The target was a DUF2262 domain-containing protein from an Armatimonadota bacterium, and the sequence used may represent a single domain of it.

Target sequence: MRETRITDPVIGELKWEGDRWTGELRLSPRRKTEINISVPDDSEEVPDAARERFAWIMANEKRLRLAVAERMRGDVWSDDPEDTSLSAEQFAERIVAENIDLLAEPKSSEEGAIDFSMWYDDDMLFGGHVLISDFTKDGELLKVEVHG

The site comprised a strand running from L142 to H147, the helical residues R71 and M72, and the loop residues G74 to W77, E110, E111, H129 and G148. The binder was a nanobody of 126 residues, numbered sequentially along its chain rather than by an antibody convention.

Starting sequence: DVQLVESGGGLVQAGGSLRVSCAASGRTFNDLPMGWFRQAPGKEREFVAAIIIKSVILYYADSVKGRFTISRDSAKNTVYLQMNSLKPEDTAVYYCAAGEPSKGKPPPRPDNYKYWGQGTQVTVSS

In silico complex, binder last:
């Protein structure tokens, strides 16, 4: 029986789900953020690359959220002036990370290599959907999918 | 004079795949939604998928998520819809649509689209 729960020195409390590690953290007082950590084939260890990516994301979280905000603020699904006139900073304060996907290896796409994804609660700006935002390893926003 | 021209429709068996294209002429739609709606006989036209080409912002109807992929070739002012795992209920006329600036309305609503193609038939047999 393999160990199902660990305390990772960088990421904190993690649970093995049989094919990936999961954890929870709090980036905002408004909700918990899940983290999903993929592992290479035949591995059950938390990758060093995942620890490095996690630390980098924590140091850059506001910048990542601002990039999503700048991309999306002109396209909100609302006629309410409070929603349509948001600055990037105001929009970024409205969205909250609900999930972080750390990939074992970059995933090829037509827009570039996806290294990780940030899933944002949309605060009803897009009808109660999730903003799945795909980033390169250097934090370049490749695309946003409005997911419901 | 704006024109949207669909192509790639046809007959395919359930579980199969088909790719439809929409080429726009007369103006550039890089910062406007372009996408796909469909209408089966006796039903209302329904949203399928849309993309804002320049920003790469994607929208999908729940019924097609995971099966359909919208993409673009901005150099050709063209969007594509790759339809995989097709079901008989996907049978419809598929219409290309392109939006209008300054509306501020969400891409799923047909009222937000000014330009429409003539449609291409997709038929999925069991």
């Amino acid at each position: 029986m393999r160990e199902t729960r660990i305390t990772d020195p960088v990421i904190g409390e993690l649970k093995w789900e049989g094919d990936r590690w999961t954890g929870e953290l709090r980036l905002s007082p408004r909700r918990k953020t899940e983290i999903n950590i993929s592992v290479p084939d035949d591995s059950e260890e938390v990758p060093d690359a995942a620890r490095e990516r996690f630390a980098w994301i924590m140091a850059n979280e506001k910048r990542l959220r601002l990039a999503v905000a700048e991309r999306m603020r002109g396209d909100v699904w609302s006629d309410d002036p409070e929603d349509t006139s948001l600055s990037a900073e105001q929009f970024a304060e409205r969205i909250v990370a609900e999930n972080i996907d750390l990939l074992a290896e970059p995933k090829s796409s037509e827009e570039g290599a996806i290294d990780f994804s940030m899933w944002y609660d949309d605060d009803m700006l897009f009808g109660g959907h999730v903003l799945i935002s795909d980033f390169t390893k250097d934090g370049e926003l490749l695309k946003v999918e409005v997911h419901g | 004079d704006v024109q949207l021209v669909e192509s790639g429709g046809g007959l395919v068996q359930a579980g199969g795949s088909l790719r439809v294209s929409c080429a726009a002429s007369g103006r550039t739609f890089n910062d406007l939604p372009m996408g796909w709606f469909r209408q089966a006989p006796g039903k209302e036209r329904e949203f399928v998928a849309a993309i804002i080409i320049k920003s790469v912002i994607l929208y999908y109807a729940d019924s097609v998520k995971g099966r359909f992929t919208i993409s673009r070739d901005s150099a050709k002012n063209t969007v594509y819809l790759q339809m995989n795992s097709l079901k008989p209920e996907d049978t419809a006329v598929y219409y290309c649509a392109a939006g209008e600036p300054s509306k501020g309305k969400p891409p799923p609503r047909p009222d937000n689209y000014k330009y429409w193609g003539q449609g291409t038939q997709v038929t999925v047999s069991s």

In the starting design, the binder's CDR2 loop lay along the target strand and reached the helix, while prolines in CDR3 rested on the target's W77. Binder framework residues Y60, K65 and R72 met the target's E145, H147 and E111, respectively. All structures and binding effects described here were inferred by computation, and none was observed experimentally. Each step modified the current lead, the best design up to that point, and was compared with it.

## Step 1: Position 59

The first substitution was Y to K at position 59 in CDR2, where the tyrosine packed against the target's W77 and V146. Predicted affinity decreased sharply, and the starting design remained the lead. No reliable binding arrangement emerged, which suggested that, in this sequence background, lysine could not make up for the lost aromatic packing.

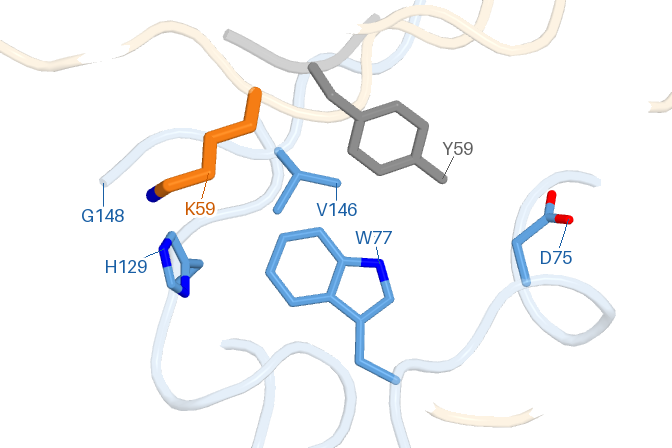
Y to K at position 59 near the target's W77, H129 and V146, with the old side chain in gray, the new one in orange and target residues in blue. Each close-up shows one of several predicted models, with close polar atoms joined by dashes; some don't hold up in repeat predictions, and the text doesn't count them.

## Step 2: Position 108

In CDR3, P to A at position 108 replaced one of the prolines resting on the target's W77. The score was essentially unchanged, and the substitution was not retained. Alanine made no consistent contact with the target, so this proline's packing appeared dispensable.

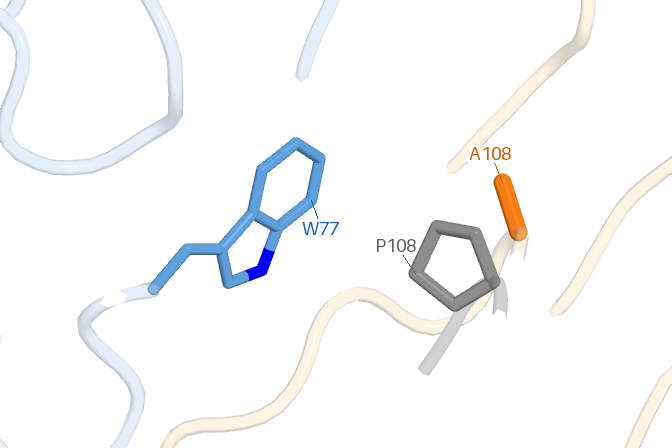
P to A at position 108, beside the target's W77.

## Step 3: Positions 57 and 58

This step combined I to L at position 57 with L to K at position 58, both in CDR2. The isoleucine packed on the target's R71 and M72, and the leucine formed backbone hydrogen bonds with the target's V144 and V146. The variant was a far poorer predicted binder and was discarded. It could not be placed on the target with confidence. Altered branching at 57 or a new charge at 58 may have been responsible, but the two effects could not be separated.

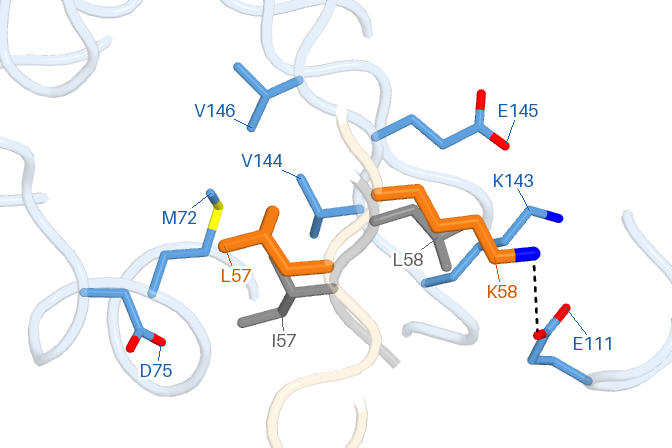
I to L at position 57 and L to K at position 58, with the target's M72, D75 and K143 to V146.

## Step 4: Positions 58 and 112

L to P at position 58 was paired with N to S at position 112 in CDR3. The leucine's backbone paired with the target strand, whereas the asparagine had no stable target contact. By the score, the result was greatly inferior to the current lead. No dependable complex was modelled. Proline lacks the amide hydrogen used in strand pairing, making it the likelier cause, although this step did not isolate it.

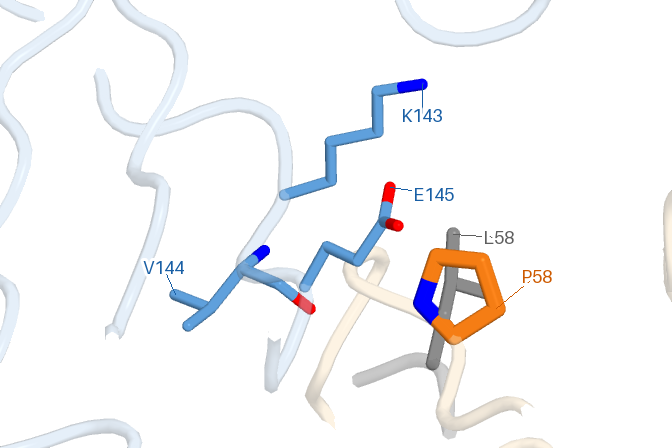
L to P at position 58, overlaid on the earlier design's pose beside the target's K143, V144 and E145.

## Step 5: Position 59

Y to E at position 59 put an acid in place of the ring that lay against the target's W77 and V146. A large decrease in predicted affinity followed, and tyrosine stayed. The binder's placement became uncertain. Glutamate probably offered little to these nonpolar groups, and its charge may have been unwelcome near the target's D75.

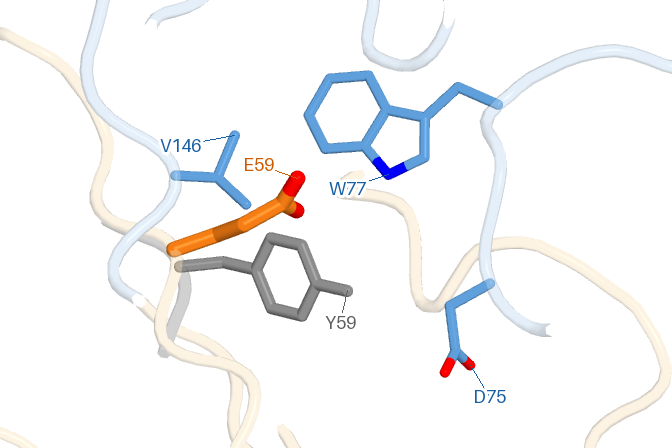
Y to E at position 59, overlaid on the earlier design's pose near the target's D75, W77 and V146.

## Step 6: Position 107

The next substitution, P to K at position 107, removed another CDR3 proline that contacted the target's W77. This variant was a poorer predicted binder and was set aside. Its binding mode was unresolved. A compact, rigid proline may both fit against the indole ring and steady the loop in ways that flexible lysine cannot.

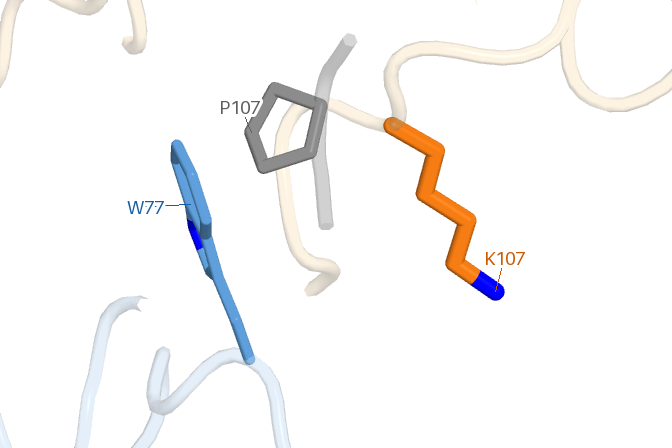
P to K at position 107, beside the target's W77.

## Step 7: Position 59

Y to F at position 59 removed only the hydroxyl from the side chain touching the target's W77 and V146. Predicted affinity remained about the same, and the lead was unchanged. Phenylalanine packed on the same residues, implying that tyrosine contributed mainly through its ring.

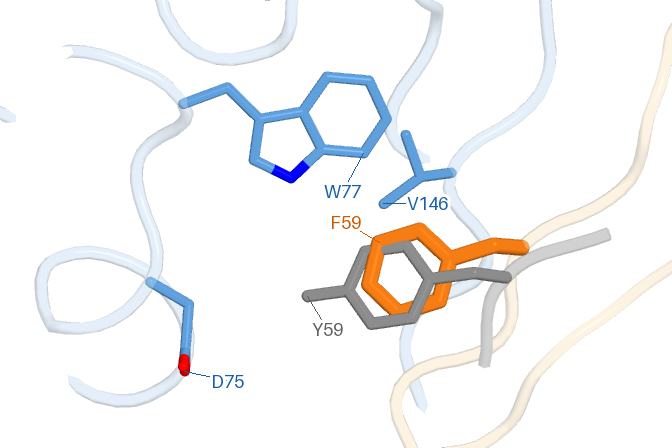
Y to F at position 59, with the target's D75, W77 and V146.

## Step 8: Position 58

L to G at position 58 stripped the side chain from the residue whose backbone bonded to the target's V144 and V146. The variant was far inferior by the score and was dropped. No convincing complex was obtained. Glycine can form the same hydrogen bonds, but its flexibility probably made the required extended conformation harder to maintain.

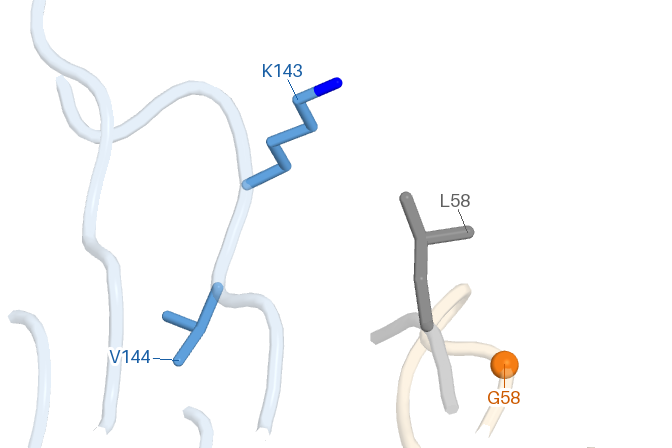
L to G at position 58, near the target's K143 and V144.

## Step 9: Positions 55 and 108

S to K at position 55 in CDR2 was introduced together with P to V at position 108. The serine packed on the target's R71 and hydrogen-bonded to it through the backbone, while the proline touched the target's W77. Predicted affinity increased, and the variant became the current lead with both substitutions. K55 preserved the R71 contacts and added a salt bridge to the target's D75, whereas V108 only grazed W77. The charge pair was a plausible explanation, though this step alone could not apportion the gain.

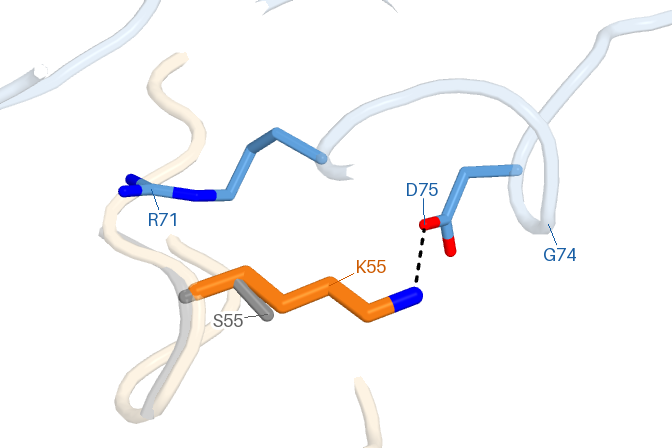
S to K at position 55, with the target's R71, G74 and D75.

## Step 10: Position 106

P to N at position 106 exchanged a CDR3 proline lying on the target's W77 for a small polar residue. The result was a better predicted binder and took over as the lead. Asparagine also packed on W77, so the contacts did not explain the improvement.

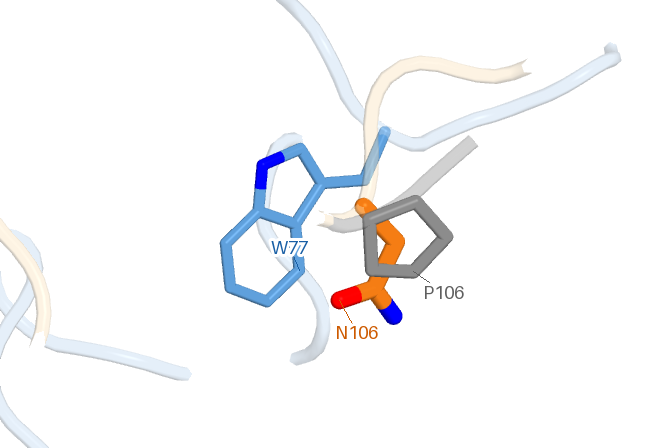
P to N at position 106, beside the target's W77.

## Step 11: Position 59

Y to K at position 59 was tested again, now in a binder carrying K55, N106 and V108. Here the tyrosine packed on the target's W77, H129 and V146. Predicted affinity increased greatly, and this variant became the current lead.

Lysine still packed on W77 and V146, and it also hydrogen-bonded to the target backbone at V146 and G148. Elsewhere, the binder's K65 gained packing and a salt bridge with the target's E145. Lysine's hydrocarbon stem can cover a nonpolar surface while its amino group reaches backbone carbonyls. The contrast with step 1 suggested that this arrangement depended on the intervening substitutions, perhaps because they steadied the binder on the site.

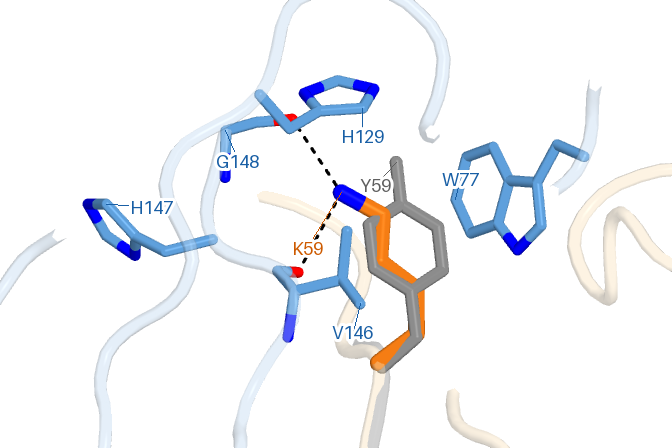
Y to K at position 59, with the target's W77, H129 and V146 to G148.

## Step 12: Positions 57 and 107

I to L at position 57 was combined with P to E at position 107. In the current lead, the isoleucine contacted the target's M72 and D75, and the proline contacted its W77. The pair proved greatly inferior by the score and was not kept. The model settled on no trustworthy arrangement. Both positions had been changed in earlier unfavorable variants, so either substitution, or both, could have been responsible.

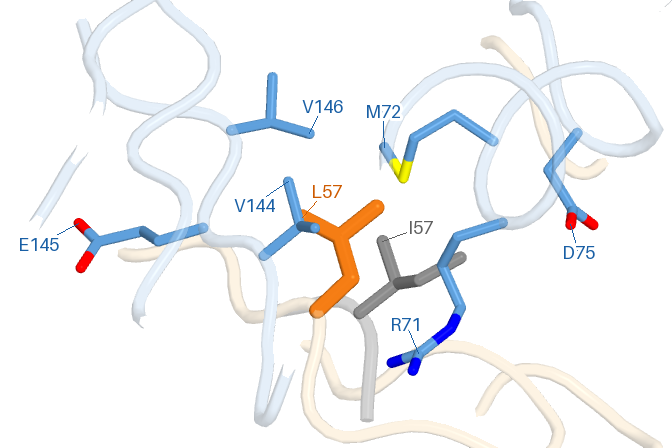
I to L at position 57, overlaid on the earlier design's pose near the target's R71, M72 and D75.

## Step 13: Position 55

K to S at position 55 restored the starting residue in place of the lysine that contacted the target's R71 and formed a salt bridge with its D75. This was a much poorer predicted binder, so lysine was retained. Serine packed on R71 and hydrogen-bonded to D75, but the salt bridge and the backbone bond to R71 were gone. The binder's R72 also lost its salt bridge to the target's E111, while the binder's K105 gained contact with D75. This isolated reversal supported K55 as an anchor, for which a short, neutral side chain was apparently insufficient.

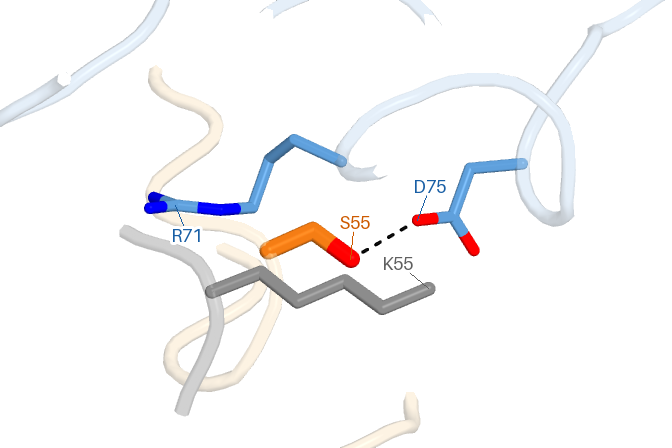
K to S at position 55, with the target's R71 and D75.

## Step 14: Position 106

N to V at position 106 placed a branched, nonpolar side chain where asparagine met the target's W77. Predicted affinity decreased, and asparagine stayed. Valine still touched W77, but the binder's neighboring K105 no longer did. Since asparagine had also outperformed proline, loop conformation may have mattered more here than hydrophobicity.

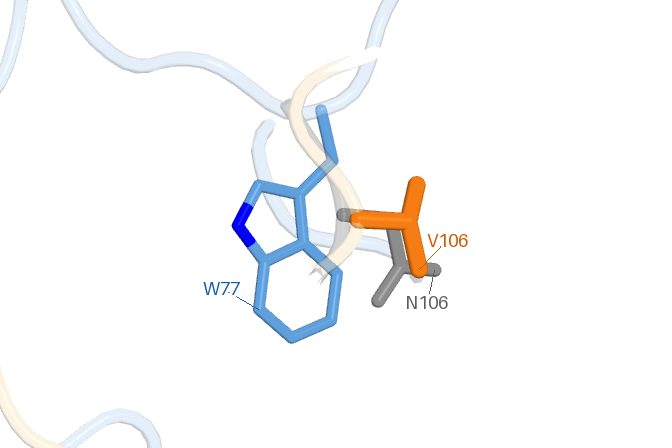
N to V at position 106, beside the target's W77.

## Step 15: Position 105

K to N at position 105 shortened and neutralized a CDR3 side chain that packed on the target's W77. The variant was comparable by the score and did not displace the lead. Asparagine instead packed on the target's D75 and hydrogen-bonded to the backbone of its V76, while the binder's I57 gained contact with the target's R71. The new interactions seemed roughly to offset the lost one.

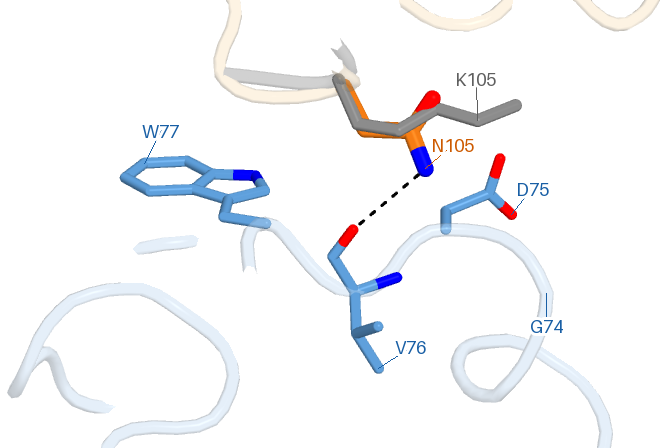
K to N at position 105, with the target's G74 to W77.

## Step 16: Position 58

L to P at position 58 was now made alone. The leucine paired with the backbone of the target's V144 and V146 and packed on its E145. Predicted affinity decreased steeply, leaving the lead in place. As with every replacement tried here, no reliable complex was found. Proline by itself was thus enough to cause the loss, probably by interrupting the strand pairing.

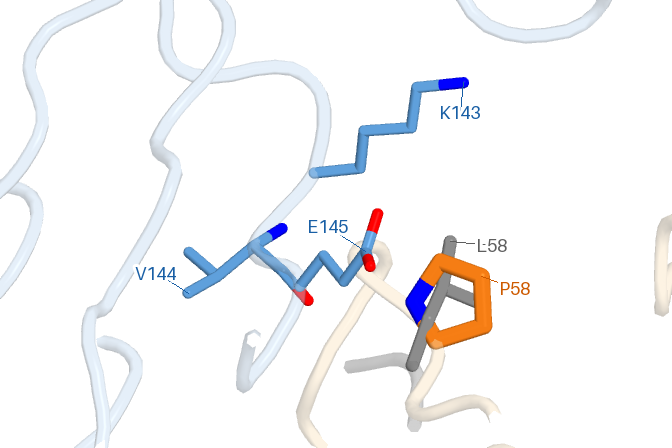
L to P at position 58, overlaid on the earlier design's pose along the target's K143 to E145.

## Step 17: Positions 105 and 106

K to R at position 105 and N to R at position 106 replaced adjacent residues that both lay on the target's W77. The variant was inferior by the score and was not adopted. R105 formed a salt bridge with the target's D75 and a backbone hydrogen bond to W77, while R106 packed on W77 and bonded to its backbone. The binder's I57 gained contact with the target's R71, but the binder's K65 lost its packing on the target's E145. These contacts gave no clear reason for the decline, and neither arginine could be singled out.

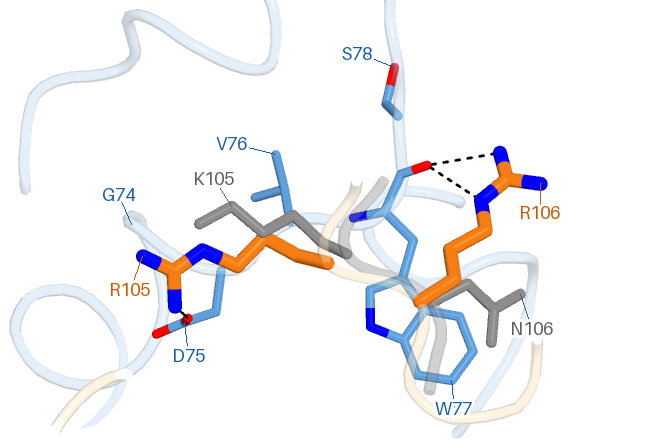
K to R at position 105 and N to R at position 106, with the target's G74 to S78.

## Step 18: Positions 55 and 59

K to R at position 55 was paired with K to Y at position 59. K55 engaged the target's R71 and D75, while K59 packed on its W77 and V146 and bonded to the backbone of V146 and G148. The outcome was a far poorer predicted binder, and both lysines were kept.

R55 preserved the lysine's contacts and added a hydrogen bond to the R71 backbone. Y59 packed as before but lacked the bonds to V146 and G148. The binder's I52 and I57 also lost contact with D75, although I57 gained R71 and the binder's K105 shifted from W77 to D75. Step 11 pointed to position 59 as the likely cause, but arginine's own effect remained unknown.

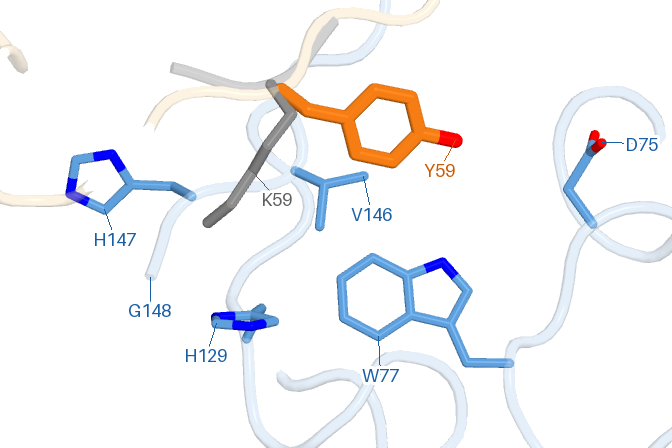
K to Y at position 59, with the target's W77, H129 and V146 to G148.

## The resulting design

The best design overall was the lead from step 11, which carried S to K at position 55, Y to K at position 59, P to N at position 106 and P to V at position 108. It was a far better predicted binder than the start, and its interface was modelled with confidence.

Final sequence: DVQLVESGGGLVQAGGSLRVSCAASGRTFNDLPMGWFRQAPGKEREFVAAIIIKKVILKYADSVKGRFTISRDSAKNTVYLQMNSLKPEDTAVYYCAAGEPSKGKNPVRPDNYKYWGQGTQVTVSS

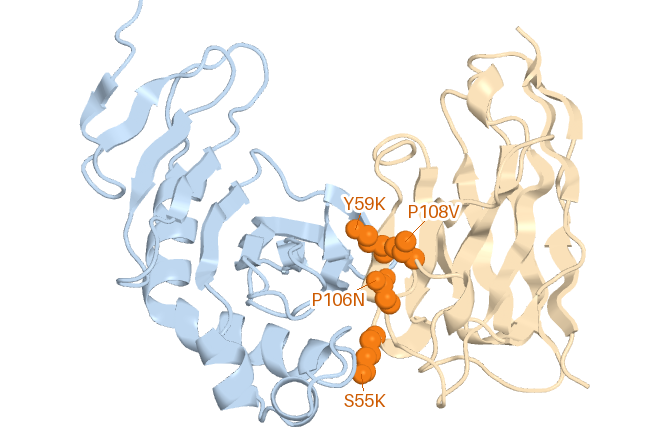
The whole final complex, with the target in pale blue, the binder in pale orange and side chains that differ from the start as orange spheres.

The predictions favored a binder whose CDR2 paired with the target strand, through the backbones of V56 and L58, and carried a lysine on either side. K55 supplied a long, positive side chain for the target's D75. K59 combined packing on the target's W77 and V146 with hydrogen bonds to the end of the strand, but was favored only after the changes at 55, 106 and 108; in the starting background, an aromatic ring served better. Nonpolar I57 lay against the target's M72 and D75, and the framework residues K65 and R72 complemented the target's E145 and E111, although these charge pairs were never tested by substitution.

Around the target's W77, the predictions favored proline at binder position 107 and a small polar asparagine at 106, with more latitude at 105 and 108. They disfavored proline or glycine at 58, serine at 55, glutamate at 59, valine at 106 and lysine at 107. Leucine at 57, lysine at 58, glutamate at 107 and the arginines in CDR2 and CDR3 appeared only in unfavorable combinations, so the computed evidence against each of them was weaker.